A phenylalanine on a strand near the N terminus marked this site on a DeoR/GlpR transcriptional regulator from Rhodospirillales. The starting design, an 85-residue minibinder, paired one strand with that strand and another with the target's C-terminal strand, while its helix lay against the target's surface. All structures and effects described here were computed, not measured.

Target sequence: MKPIYLRFRKPFFVFAKDGFRNRALVSRSHKEKSAMGGESRHAAILDALRRRGGYAGIEELANKLAVTPQTIRRVVSEMAEQGLLRRHHGGASLPSSIANTDYALRHIESSAAKQRIAGAAAALIPDGTSLFLTLGTTVEATAEALATGHRDLLVVTNSSAAARILGRAPGMKVHLLGGAWKAQNCGLTGPTAAEMAGRWRCDTLVTGCGSISPDGWLLDYHEDEVAVTRAMLAGAARLVIVADSAKFLRAAPCRVVRPGRGAVLVTEATPPAATRKALLAAGVKSVVA

Starting binder: SIMFYRFKFEGMPLKVNFESDDDASLFIGELMIAKLTRNGPDPAELKLQFTKTGEKLAVLDVTVTDADGNVKVYRHPLEEVPEDE

Folding the sequences together gives this model.
Amino acid sequence: MKPIYLRFRKPFFVFAKDGFRNRALVSRSHKEKSAMGGESRHAAILDALRRRGGYAGIEELANKLAVTPQTIRRVVSEMAEQGLLRRHHGGASLPSSIANTDYALRHIESSAAKQRIAGAAAALIPDGTSLFLTLGTTVEATAEALATGHRDLLVVTNSSAAARILGRAPGMKVHLLGGAWKAQNCGLTGPTAAEMAGRWRCDTLVTGCGSISPDGWLLDYHEDEVAVTRAMLAGAARLVIVADSAKFLRAAPCRVVRPGRGAVLVTEATPPAATRKALLAAGVKSVVA
Amino acid sequence: SIMFYRFKFEGMPLKVNFESDDDASLFIGELMIAKLTRNGPDPAELKLQFTKTGEKLAVLDVTVTDADGNVKVYRHPLEEVPEDE
């Protein structure tokens, strides 16, 4: 094959070498699980439901988690009261397509997958570039990876969590968009946030989603959040989607965008066949980390 | 035709779809550019050269020349894999 030559027009930057920080990001991904006893059990139940196509019996869960069926019934009832799953006589299922999972649970749900996704997404981002960051726990994980391995980023975000994470990192310039406060995602939304987002152009938009449909749509749950994401998308040169594989099993009601050529999906598992075909036909590049 | 490749990048195993050799060169070149902005002296030039086994990509060699003319070569083995793996 003929070689391809790329030439840099170097920005005026000082680069920090930190091969240890890059290796530490990989090491920290291996250690992320250290904090959550009861929440770790909730994540294990949700993972088991996902592996079973969205439903599992109480006895099956008890066997998989090596606890009594009585313990599973109590934990599942507690999770159901919090909206984290649906309880049925004899079993449990993932929440309905209309309801989103609680923010606190989303932090522990698939946390190892979110760390792998975050590392791969961060690897796509050069120092000295500009980013939009949206709401969501996978975007927050990406902000953590950027904060430890990157510098000289301009970040425009409606996530107070991402802004706090990046605001502590040297060499970051963070603009937190104003708007109506949404505690559910630690975010700023509404017409003010969307208008402010529209004042910016960034090299890359990094966004999560509520689900990815079999026909290749990015979907989410709340129109006021989607409005801000769409305003950011209009000002972004490149779209990077960060989504764990649970997002292929849900059907949120609000259309965000149908991604096309130039978009990159970063996920931890091969998408289901229908979704994979739709994304390939649209020209979306999938990075399975 | 679309092919799927597995390779390691900074210790991360990745599986990615490519539509052509040029698509693969641009994507992996972008990963290398992003890496070099974080981890080294400013490169002046990158040379990307694929080696094939038949029609399949087998290795990408990235030759980095810095402003002083120093040369480093980074070798990235690639493995074609089924799309559903």

The binder with Pro13→Ala was predicted to outbind the starting design and became the parent sequence. Both residues only grazed target Val288 and Ala289, so direct contacts did not explain the gain, although binder Leu26 now reached target Leu6. Alanine restores the backbone NH that proline lacks, which may have suited this position in the binder's second strand.

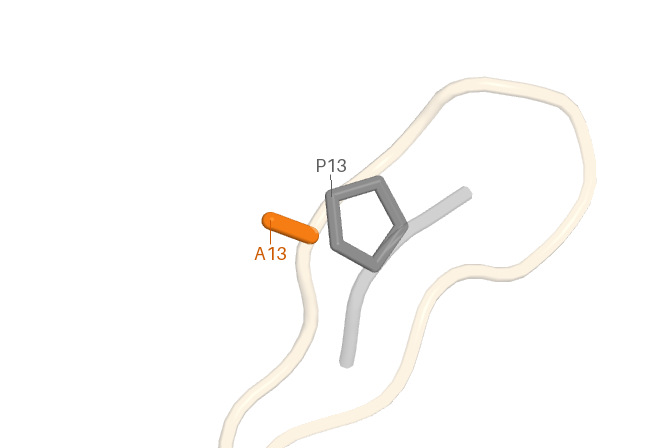
Pro13→Ala, with no target residue near enough to draw; close-ups show old side chains in gray, new ones in orange and target residues in blue. In every panel, a dashed line is a polar contact in that particular model; the text follows the consensus of the predictions, so the two can differ.

The Leu14→Met/Phe50→Tyr form was modelled to grip the target about as tightly as the parent sequence and was not kept. Methionine preserved the second strand's packing on target Val287 and traded Ala289 for Ala120, one small nonpolar partner for another. In the third strand, tyrosine lost the phenylalanine's contact with target Met1.

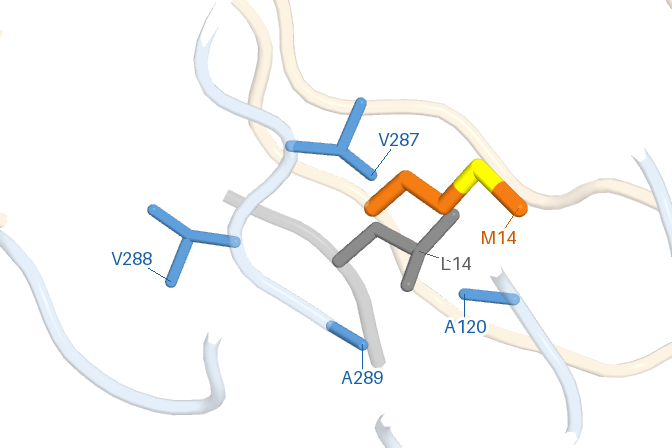
Leu14→Met beside target Ala120, Val287, Val288 and Ala289.

When introduced into this binder, Ser25→Ile/Asp42→Glu impaired predicted binding and was dropped. Helix residue Ser25 had rested on target Ile4, and loop residue Asp42 had formed a salt bridge with target Lys10. Neither replacement made a steady contact, and the binder shifted. Glutamate kept the charge, so reach may have mattered, but the bulkier isoleucine could equally have been responsible.

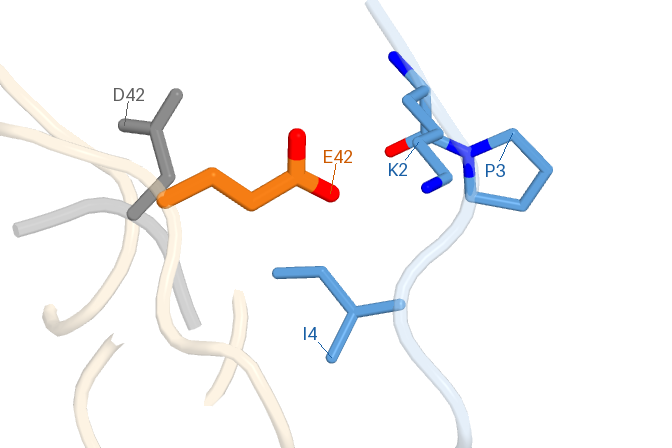
Asp42→Glu, with the old binder laid onto the new pose and target Lys2, Pro3 and Ile4 drawn.

The variant with Phe27→Glu was predicted to underperform the parent sequence by a wide margin and was discarded. From the binder's helix, the ring had packed against target Leu124, Lys285 and Val287. With glutamate, no reliable binding arrangement emerged. Placing a carboxylate against this largely nonpolar patch probably cost more than the nearby lysine could repay.

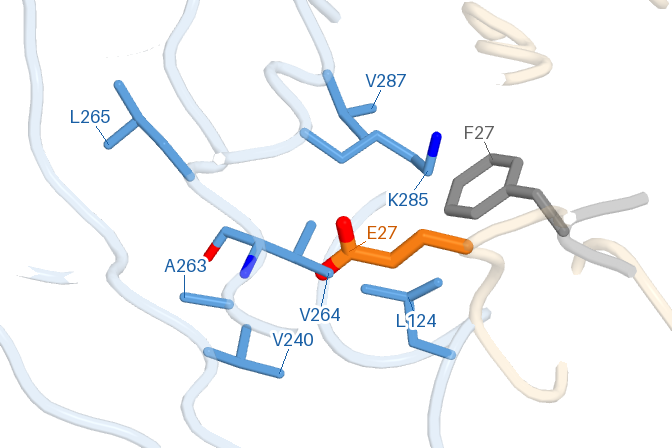
Phe27→Glu laid onto the earlier pose, among target residues including Leu124, Lys285 and Val287.

The Pro41→Met/Pro43→Asp form gripped the target more tightly in the prediction and became the parent sequence. In the binder's loop, Pro41 had made no lasting contact, whereas methionine packed on target Phe8. At the start of the third strand, Pro43 had only brushed that ring, whereas aspartate formed salt bridges with the flanking Arg7 and Arg9. Binder Asp42 also gained a backbone hydrogen bond to target Lys10, though some packing on target Pro3 and Tyr5 was lost. Both new side chains suited their neighbours, and their contributions could not be separated.

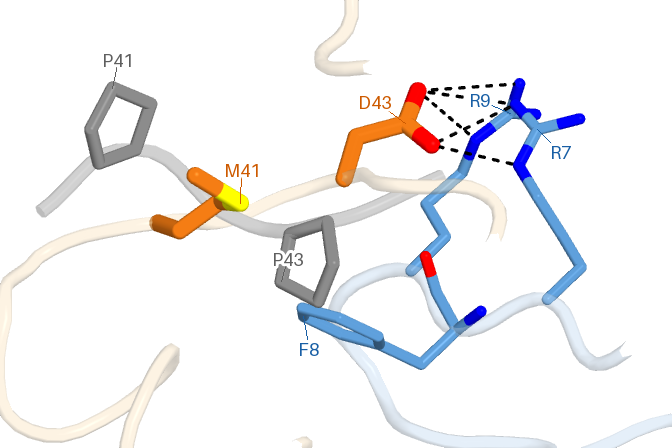
Pro41→Met/Pro43→Asp by target Arg7, Phe8 and Arg9, with the old binder laid onto the new pose.

Introducing Leu31→Phe had essentially no effect on computed binding, and leucine stayed. Both side chains reached from the helix to target Ala123 and Leu124. Elsewhere, binder Glu30 gained a salt bridge with target Arg238, while binder Arg38 lost a hydrogen bond to the backbone of target Ile125. The patch apparently accepted a ring without rewarding it.

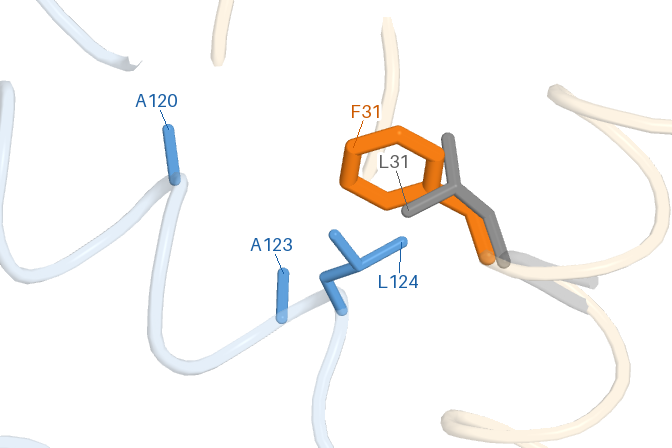
Leu31→Phe against target Ala120, Ala123 and Leu124.

The binder with Leu48→Ile was expected to match the parent sequence and was not adopted. This third-strand position kept its backbone hydrogen bonding to target Ile4 and its packing on target Leu6. Its side chain no longer touched Ile4, but binder Ser25 now did. Preserving the strand pairing and a nonpolar side chain seemed sufficient.

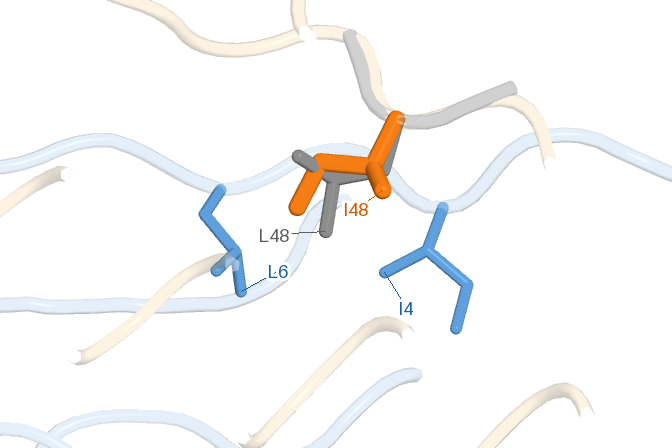
Leu48→Ile next to target Ile4 and Leu6.

The Leu14→Trp/Met41→Tyr form held the target about as tightly as the parent sequence in the model and was set aside. Tryptophan kept target Val287, gave up Ala289 and spread onto Ala120, Ala123 and Leu124. Tyrosine packed on target Phe8, as methionine had. Both positions evidently had room for aromatic rings, but the broader contact brought no net benefit.

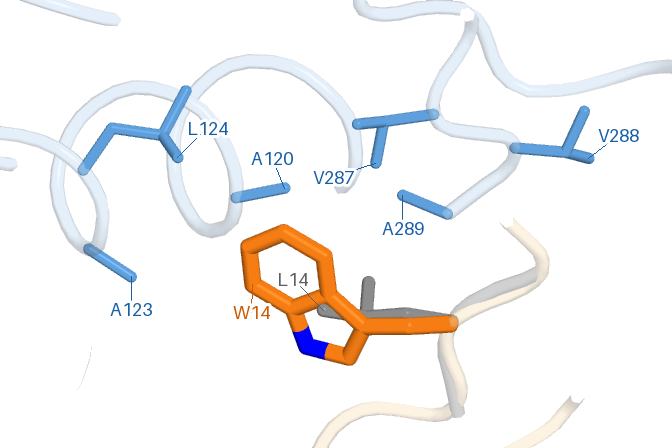
Leu14→Trp among target Ala120, Ala123, Leu124 and Val287 to Ala289.

When introduced together, Ala13→Pro/Asp43→Pro impaired predicted binding, so the parent sequence stood. Position 13 again barely met the target. Proline at 43 gave up the salt bridges to target Arg7 and Arg9 for a glancing contact with Phe8, and binder Asn17 lost a hydrogen bond to the backbone of target Val284. Losing the charge pairing was a plausible cause, though returning proline to position 13 probably contributed too.

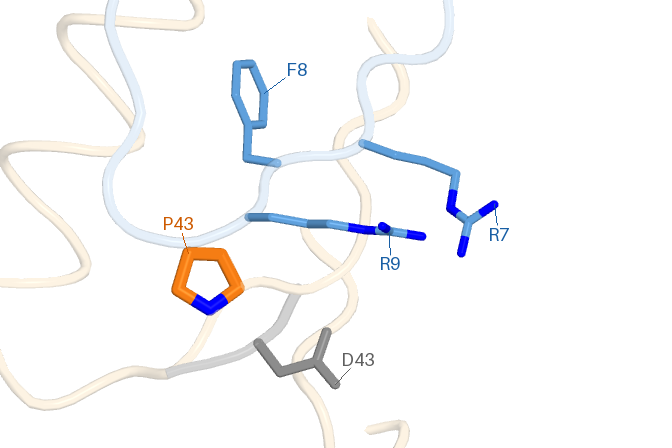
Asp43→Pro beside target Arg7, Phe8 and Arg9.

The binder with Leu31→Ile/Ala44→Ile fell far short of the parent sequence in predicted binding and was discarded. Leu31 had packed on target Ala123 and Leu124, while third-strand Ala44 had lain against target Phe8 and hydrogen-bonded to its backbone. The variant could not be placed with confidence. Isoleucine branches close to the backbone, which might have crowded Phe8 or strained the helix at position 31, where unbranched-at-the-base leucine and phenylalanine had both fitted.

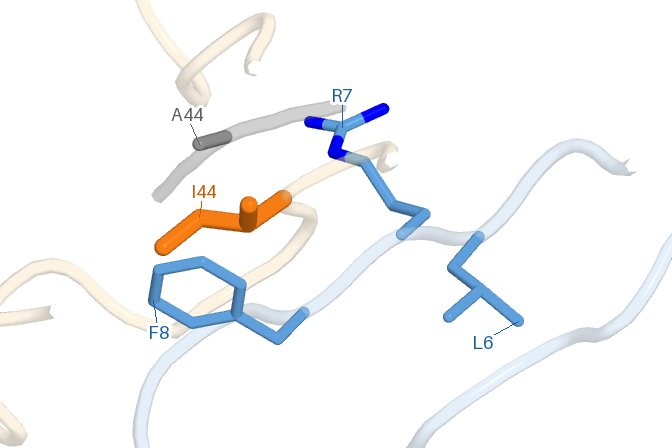
Ala44→Ile laid onto the earlier pose, by target Leu6, Arg7 and Phe8.

The Glu85→Ile form was computed to grip about as tightly as the parent sequence and was not retained. Either side chain at the binder's C terminus only skimmed target Thr270, which probably explained why exchanging a charge for a nonpolar group mattered so little.

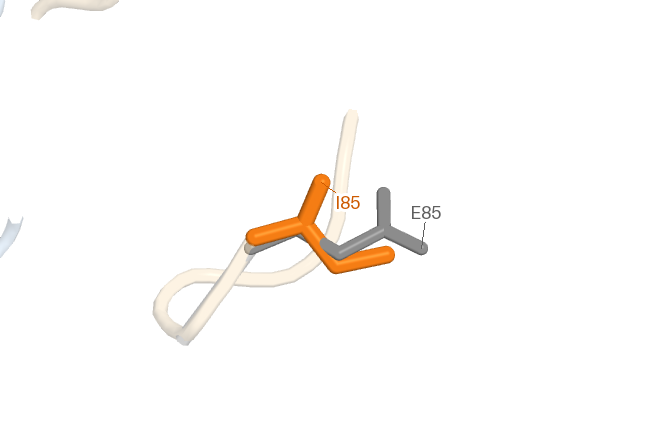
Glu85→Ile, with no target residue close enough to be shown.

In this binder, Glu45→Leu/Leu46→Gln severely impaired modelled binding and was rejected. In the third strand, Glu45 had formed a salt bridge with target Arg7, and Leu46 had packed on target Phe8 while pairing with the backbone of target Leu6. Neither replacement held a steady contact, and the binder adopted a different pose. The mutations reversed a charged-then-nonpolar pattern that had complemented the target strand, although either alone might have done the damage.

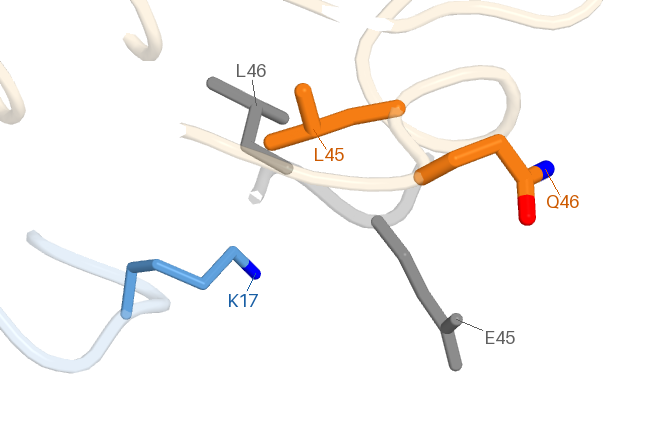
Glu45→Leu/Leu46→Gln, with the old binder laid onto the new pose and target Lys17 drawn.

The variant with Ile2→Gln matched the parent sequence in predicted binding and was not carried forward. Near the binder's N terminus, isoleucine had scarcely reached target Leu280, whereas glutamine packed against it. This peripheral contact seemed to add little.

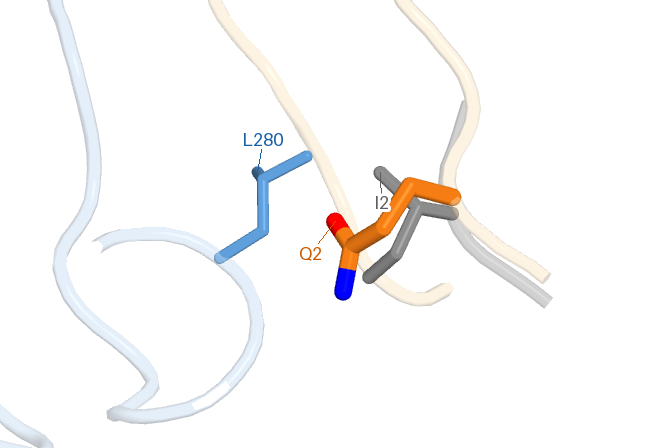
Ile2→Gln next to target Leu280.

The Glu19→Tyr form was predicted to grip far less tightly and was dropped. From the loop after the binder's second strand, glutamate had formed a salt bridge with target Arg261. With tyrosine, no dependable pose was found. Loss of the charge pair was a likely reason, though the ring's bulk may also have interfered.

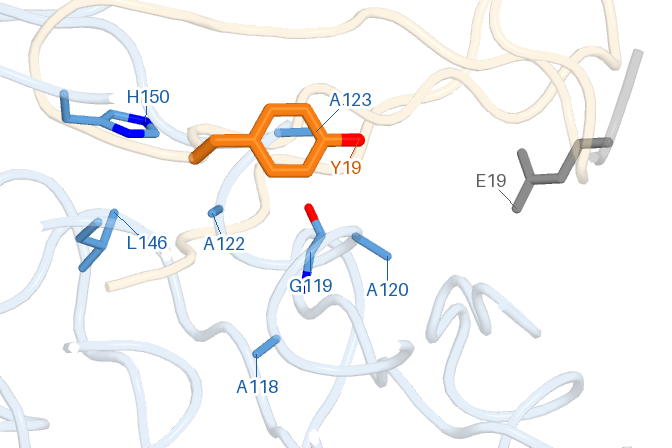
Glu19→Tyr laid onto the earlier pose, with target residues including Ala120, Ala123, Leu146 and His150 drawn.

The best design carried Pro13→Ala/Pro41→Met/Pro43→Asp. It was predicted to bind far better than the start, with a confidently modelled interface.

Final binder: SIMFYRFKFEGMALKVNFESDDDASLFIGELMIAKLTRNGMDDAELKLQFTKTGEKLAVLDVTVTDADGNVKVYRHPLEEVPEDE

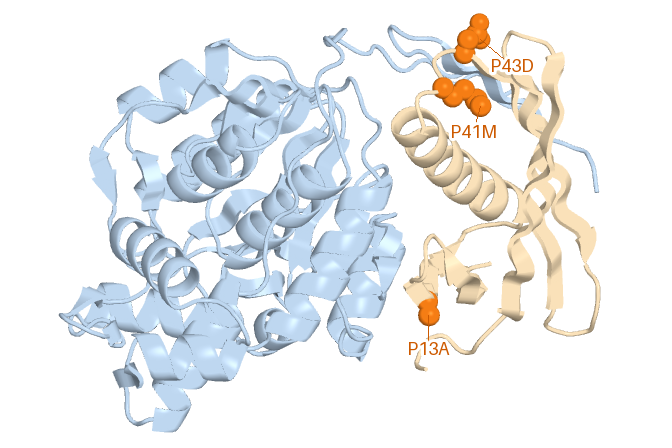
The final complex, with the target in pale blue, the binder in pale orange and side chains that differ from the start as orange spheres.

The predictions favored a binder that paired its backbone with both target strands, through Lys15 on one side and Ala44, Leu46 and Leu48 on the other. Around target Phe8, they favored nonpolar side chains, as in binder Met41, Ala44 and Leu46. Acids suited binder positions 19, 42, 43 and 45, facing target Arg261, Lys10, Arg9 and Arg7. The patch around target Leu124 and Val287 called for a hydrophobic residue such as Phe27, while binder positions 14 and 31 tolerated larger nonpolar groups without gain. The predictions argued against proline in the strands, a charge at 27 and tyrosine at 19. Less certainly, because the mutations came in pairs, they disfavored isoleucine at 25, 31 or 44, a longer acid at 42, and reversing the polarity of 45 and 46.